Client: The target is a coenzyme Q-binding protein COQ10 START domain-containing protein from Alphaproteobacteria.

Target sequence: MPKASVKRSINKKKNKLIEFVLDIEKYPEFIPFCLDSKVYDRKDENNQILIIADLTIGKGPFSDTYKSDVRFNKKDDTINVTNLDGPLKHLQNNWKFIENNNITEVYFDVDFEIKNKFLNLLMEKSFEFGLNKIADAFQKRAETV

Starting minibinder: MMTVAEELEELLDDFEKMGLGDPKFKALFLIFFIDAMQPYILAEAEEEDNRRERRTGRGRSHN

Folding the sequences together gives this model.
């Protein structure tokens, strides 16, 4: 089953970062290849925030739209995203935020499955390769004068 | 200096050269990879905002 895990330290308050992740209507403004978003429902309750939304991801003639259930748990500062509709058999994203002073440790993992088993394996290797490439780019940037 | 968007363009081009140019595969890859990259995208945006605030002339106050 394809998986990816990411950990980042970000010099921002936890609640600001959570706000960015939950502000799905803004995703087309800053997320690469995000062409459109649509929020169908948003419920702010005592212990959680619940969001149902579509995201359209792609470039030029190649795009697809998927619907997600997004749940922020106020008690433990986690966000869980699951796929409701689309080409996926299973998708689950888990966010966790741990604040220390003005720095927040952001933990993120994704666990997904496509109906085609051959594509699942290829997708897992592609994610690992892409994540390593981005991490290298960040390291290279940090080595400036 | 390459952004996340530019790195993704390069990855998609590499996939095409490897015979993985199927539109369905590319769309699926973008969906999953963008989700996995959200922490990096967020960090990049916040770092750029911090740099701009320093450059746009916040104070030469030392004392």
């Amino acid at each position: 089953m394809p998986k990816a895990s990411v950990k980042r330290s970000i010099n921002k308050k936890k609640n600001k970062l959570i706000e960015f992740v939950l502000d799905i209507e803004k995703y087309p403004e800053f997320i690469p290849f995000c062409l459109d978003s649509k929020v169908y429902d948003r419920k702010d309750e005592n212990n959680q925030i619940l969001i149902i939304a579509d995201l359209t991801i792609g470039k030029g003639p190649f795009s697809d739209t998927y619907k997600s259930d997004v749940r922020f748990n106020k008690k433990d500062d986690t966000i869980n995203v699951t796929n409701l509709d689309g080409p996926l058999k299973h998708l689950q994203n888990n966010w966790k935020f741990i604040e220390n002073n003005n720095i927040t440790e952001v933990y993120f993992d994704v666990d997904f499955e496509i109906k085609n088993k051959f594509l699942n394996l290829l997708m897992e290797k592609s994610f690992e390769f892409g994540l390593n490439k981005i991490a290298d780019a960040f390291q290279k940037r940090a080595e400036t004068v | 200096m390459m952004t996340v968007a530019e790195e993704l363009e390069e990855l998609l081009d590499d996939f095409e050269k490897m015979g993985l140019g199927d539109p369905k595969f590319k769309a699926l890859f973008l969906i999953f990879f963008i989700d996995a990259m959200q922490p990096y995208i967020l960090a990049e945006a916040e770092e750029e905002d911090n740099r701009r605030e320093r450059r746009t002339g916040r104070g030469r106050s030392h004392n």

Consultant: Every structure and effect here is predicted, and none comes from measurement.

Client: I'm worried that P23→M/I34→Y in the binder might wreck binding. Should I be?

Consultant: Yes, binding is predicted to worsen. In the starting design, P23 rests on target F62, and I34 on target I31 and F33. The mutant has no reliably modelled position, so its contacts are unknown. Tyrosine may be too bulky there, but either change could be responsible.

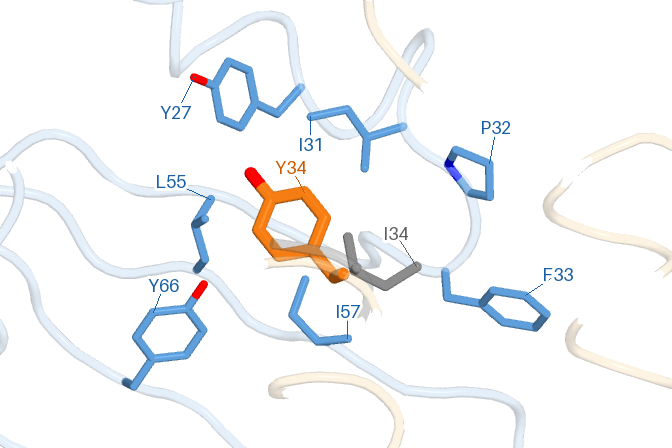
I34→Y near target I31, P32, F33 and I57, with the old side chain gray, the new one orange and target residues blue. These views use one predicted model apiece and draw its polar contacts as dashes; a bond that most other predictions lack is treated as absent in the text.

Client: Claim: the L28→M mutant binds better than the starting design. Agree or disagree?

Consultant: Disagree; it is expected to bind worse. Binder L28 sits in helix 2 against target P87 and I114, while the mutant cannot be placed with confidence. Branched leucine perhaps fits this spot better than flexible methionine.

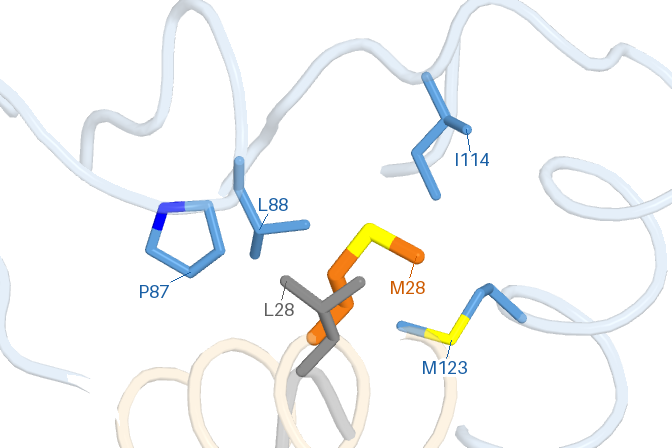
L28→M with target P87, L88, I114 and M123.

Client: How would you characterise the impact of V4→L/I31→W on the bound state?

Consultant: The modelled bound state is about as stable as before, so the starting design stays. Binder position 4 only grazes the target with either side chain. At position 31, tryptophan keeps isoleucine's contacts with target I57 and Y66 and adds L88 and L91. Binder F32 loses target L91, though, so the larger ring may just redistribute the packing.

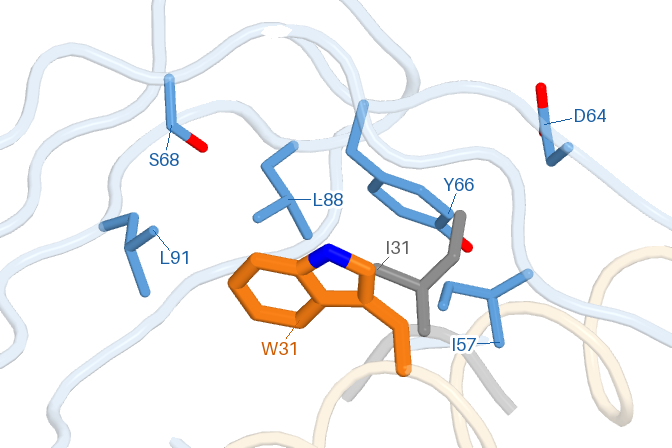
I31→W among target I57, Y66, L88 and L91.

Client: Is D35→L/E46→A an upgrade over the starting design for binding?

Consultant: Yes, it's a large predicted upgrade, and it becomes the best design so far. In helix 2, D35 hydrogen-bonds to target Y66 and N93, whereas leucine nestles against Y66, L91 and F112. Burying a charge is costly, so these largely nonpolar surroundings probably suit leucine better. Binder Q38 also switches its hydrogen bond from target Y27 to N93. Alanine at 46 still touches target K12 but gives up the salt bridge and the contact with F20. Leucine looks the likelier cause, although neither change appears alone.

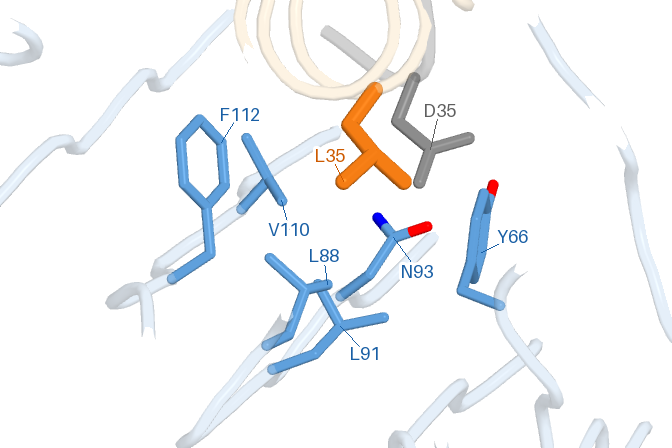
D35→L beside target Y66, L91, N93 and F112.

Client: Does D14→E/M37→W strengthen how the binder holds onto the target?

Consultant: No, computed binding stays roughly where it was, and neither change is kept. Binder M37 touches target I134, and tryptophan also reaches L131 and F138. Meanwhile, glutamate at 14 loses aspartate's salt bridge to target K133. The gain and loss may cancel, or both may matter little.

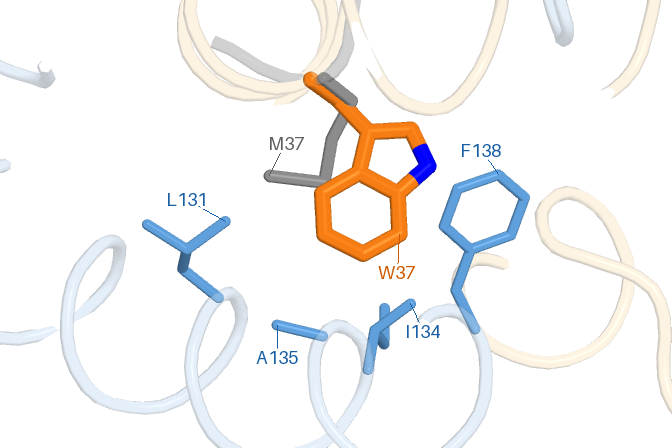
M37→W with target L131, I134 and F138.

Client: Should I worry that L42→I/A43→D might damage binding?

Consultant: No, it seems to leave predicted binding alone, so the best design so far stands. Isoleucine at 42 stays in leucine's pocket of target L17, F20, V21 and W95, trading I10 for F30. Aspartate at 43 keeps alanine's contacts with target R8 and I10 and forms a salt bridge to R8, which may only repay the cost of stripping water from the charges.

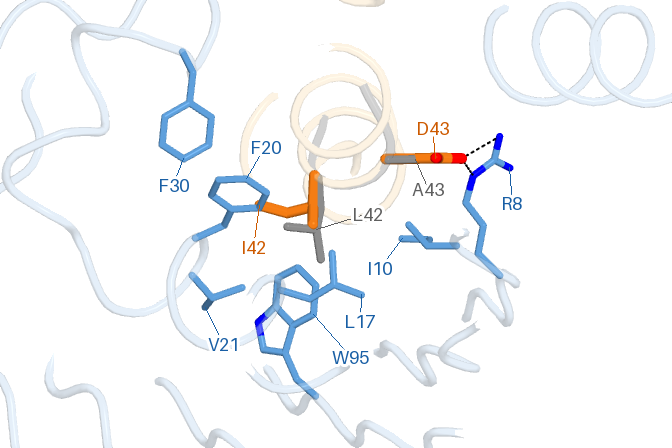
L42→I/A43→D near target R8, I10, F20 and W95.

Client: Claim: K26→R/D49→A beats the best design so far. Agree or disagree?

Consultant: Disagree; it is computed to bind about equally, and isn't carried forward. Either lysine or arginine at 26 lies against target F62. Alanine at 49 loses aspartate's salt bridge to target K12 and only brushes K12 and F20, which suggests that this bridge contributes little.

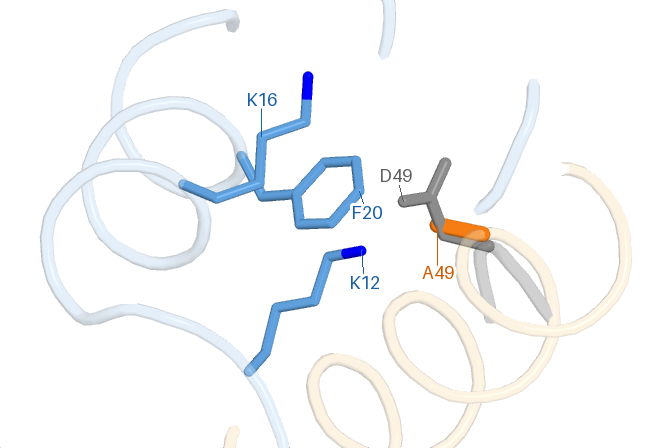
D49→A beside target K12, K16 and F20.

Client: What does L8→R/L42→F do to the bound state?

Consultant: It is predicted to destabilise it. Arginine at 8 still meets target F33, as leucine does, but brings a charge to a nonpolar contact, and binder E9 loses touch with that ring. Phenylalanine at 42 keeps target F20, V21 and W95 but exchanges I10 and L17 for Y27, F30 and I31. Either the charge or the shifted pocket fit could be to blame.

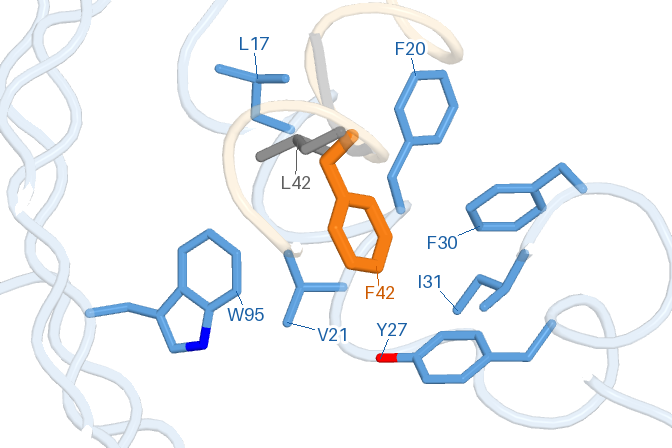
L42→F among target F20, Y27, F30 and W95.

Client: Is E7→L an upgrade over the best design so far?

Consultant: Yes, the predictions make it an upgrade, and it joins D35→L/E46→A. Glutamate in this helix 1 position lies against target I134; leucine keeps that contact and reaches A137. The gain belongs to this single change, plausibly because a nonpolar side chain covers that hydrophobic patch better than a charged one.

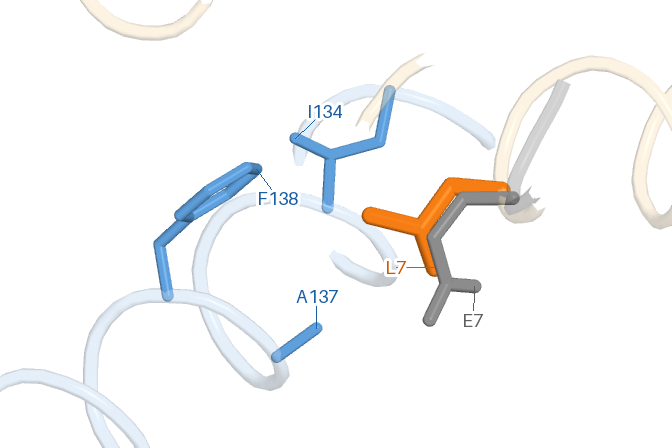
E7→L with target I134, A137 and F138.

Client: Does A5→V tighten the binder's hold?

Consultant: No, modelled binding gets weaker. Binder A5 touches target P32, and valine adds target F33. Elsewhere, some contacts appear, but binder I34 loses target I57 and binder Y40 loses target F138. The extra bulk may nudge the binder out of place, and valine also suits a helix less well than alanine.

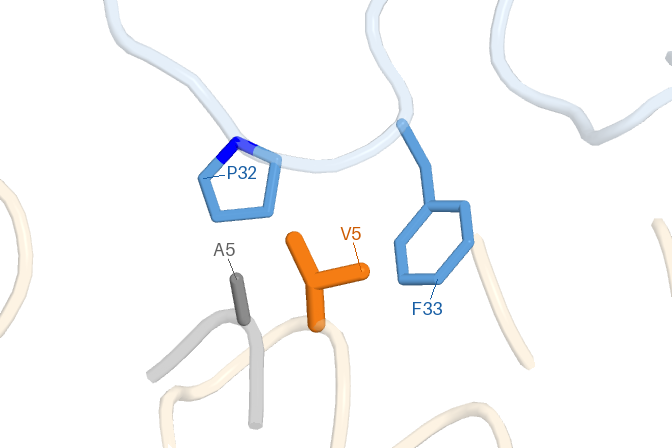
A5→V next to target P32 and F33.

Client: I'm worried M1→D/L30→W might spoil binding. Should I be?

Consultant: No, predicted binding is about the same, and the mutant is set aside. Binder residue 1 touches target R141 either way. Tryptophan at 30 keeps leucine's contacts with target F33 and G58 and swaps F62 for I57 and K59. Helix 1 loses some packing against target K59 and K133, perhaps offsetting any gain.

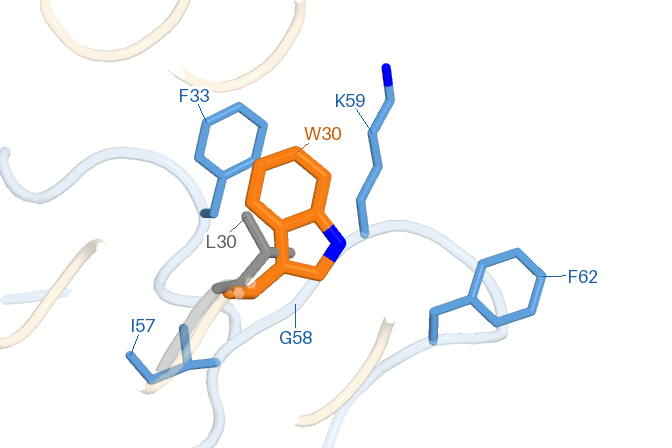
L30→W near target F33, I57, K59 and F62.

Client: Claim: the binder with F32→V/F33→M outdoes the best design so far. Agree or disagree?

Consultant: Agree, it is predicted to bind better, and both changes are kept. Valine at 32 retains target F112, M123 and F127 while letting go of P2 and I114. Methionine at 33 retains target F127, G130 and I134 but not L131. Binder L28 gains target M123, and binder Y40 gains I134. The contacts don't clearly explain the result or separate the changes; possibly two adjacent rings crowd this site, and smaller side chains let helix 2 settle.

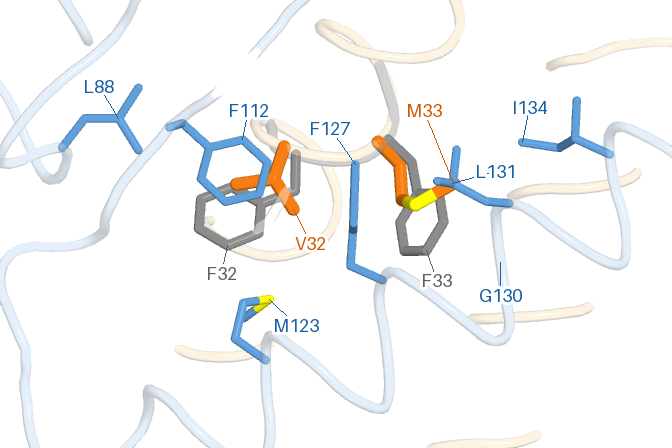
F32→V/F33→M among target F112, M123, F127 and I134.

Client: How would you describe the effect of L11→M/A43→E on the bound state?

Consultant: Its computed stability is essentially unaltered, so neither change stays. Methionine at 11 keeps target G130 and K133, trading leucine's F129 contact for I134. Glutamate at 43 still touches target I10, reaches F138 and forms a salt bridge with R8. As with aspartate there, the mutant gains a charge pair without an evident benefit.

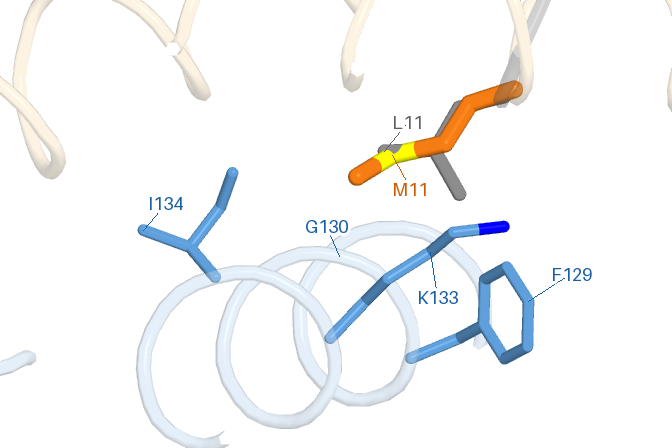
L11→M with target F129, G130, K133 and I134.

Client: Would F15→Y/M37→L be an upgrade for binding?

Consultant: No, it's predicted to be a sideways move, and it isn't adopted. Tyrosine at 15 rests on target S126 as phenylalanine does, adding a hydrogen bond to its backbone that may merely replace one with water. Leucine at 37 touches target I134, just like methionine.

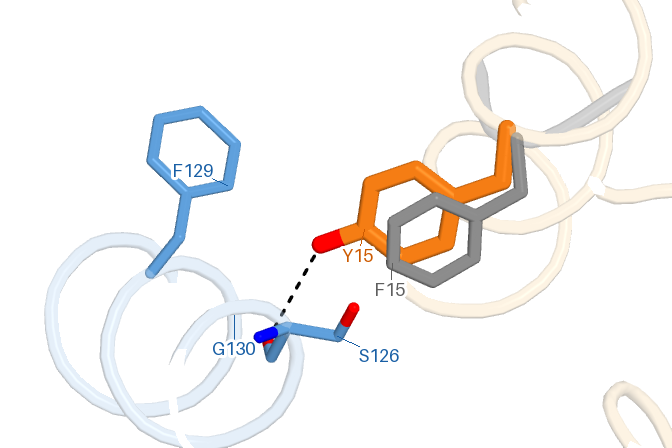
F15→Y beside target S126, F129 and G130.

Client: Does L8→F/M33→T strengthen the binder's grip?

Consultant: No, binding is expected to weaken. Phenylalanine at 8 keeps target F33 and adds P32. Threonine at binder position 33, however, makes no lasting contact, where methionine reaches target F127, G130 and I134. It is probably too short and polar for that surface, though the change at 8 may also contribute.

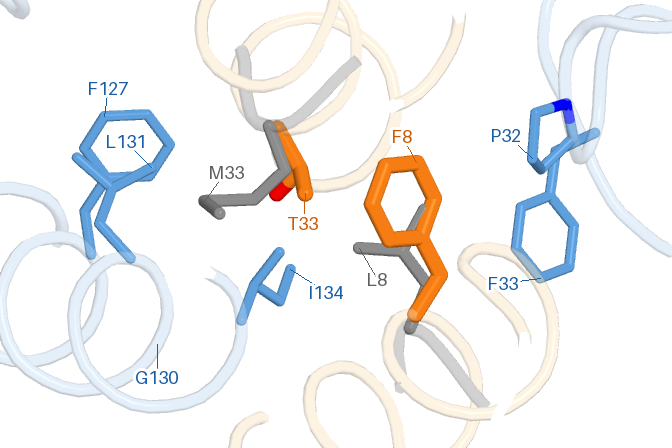
L8→F/M33→T with target P32, F33, F127, G130 and I134.

Client: I'm concerned that L7→D/F29→D might hurt binding. Should I be?

Consultant: Yes, binding is predicted to worsen. Aspartate at 7 still touches target I134 and gains a salt bridge to R141, but puts a charge back where leucine is favored over glutamate. At 29, phenylalanine lies against target M123 and S126, which aspartate hardly reaches. Losing nonpolar cover at either site could explain the result.

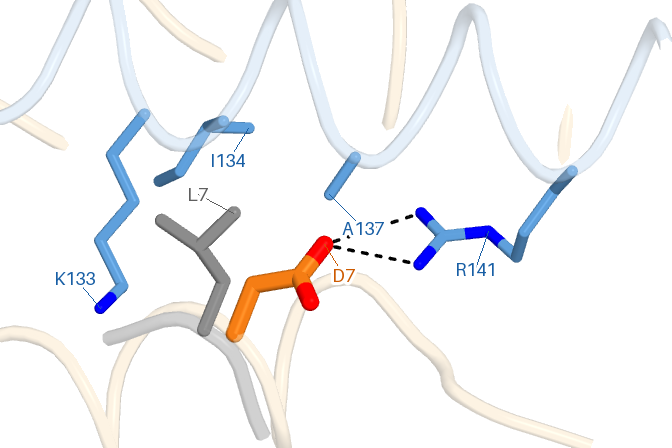
L7→D near target K133, I134, A137 and R141.

Client: Which design comes out best overall?

Consultant: The one carrying E7→L/F32→V/F33→M/D35→L/E46→A. It is predicted to bind far better than the start, with a confidently modelled interface.

Its sequence: MMTVAELLEELLDDFEKMGLGDPKFKALFLIVMILAMQPYILAEAAEEDNRRERRTGRGRSHN

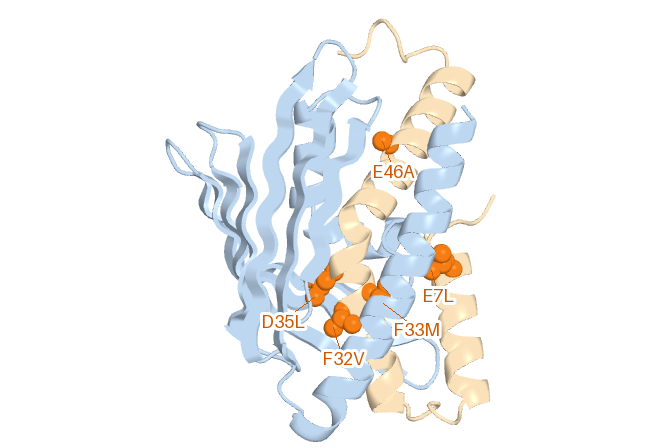
The whole final complex, with the target pale blue, the binder pale orange and side chains that differ from the start as orange spheres.

Client: What does this target want from a binder?

Consultant: The predictions favor nonpolar side chains of moderate size along helix 2. Binder L35 meets target Y66 and L91, while binder V32 and M33 share target F127, although these three residues all arrive in paired changes. Binder L28 and F29 cover target M123, and L42 fills the pocket around target F20 and W95, where isoleucine also appears acceptable. Binder Q38 supplies a hydrogen bond to target N93. On helix 1, the predictions favor leucine at 7 against target I134, small alanine at 5 against target P32, and probably leucine at 8 against target F33.

They disfavor valine at binder position 5 and methionine at 28. With less certainty, because most of the evidence comes from paired changes, they argue against acidic residues at 7, 29 and 35, threonine at 33, and aromatic rings at 34 and 42. Mutants with tryptophan at 30, 31 or 37, or an added salt bridge at 43, bring no predicted gain. A close nonpolar fit seems to count for more than extra bulk or extra charge pairs.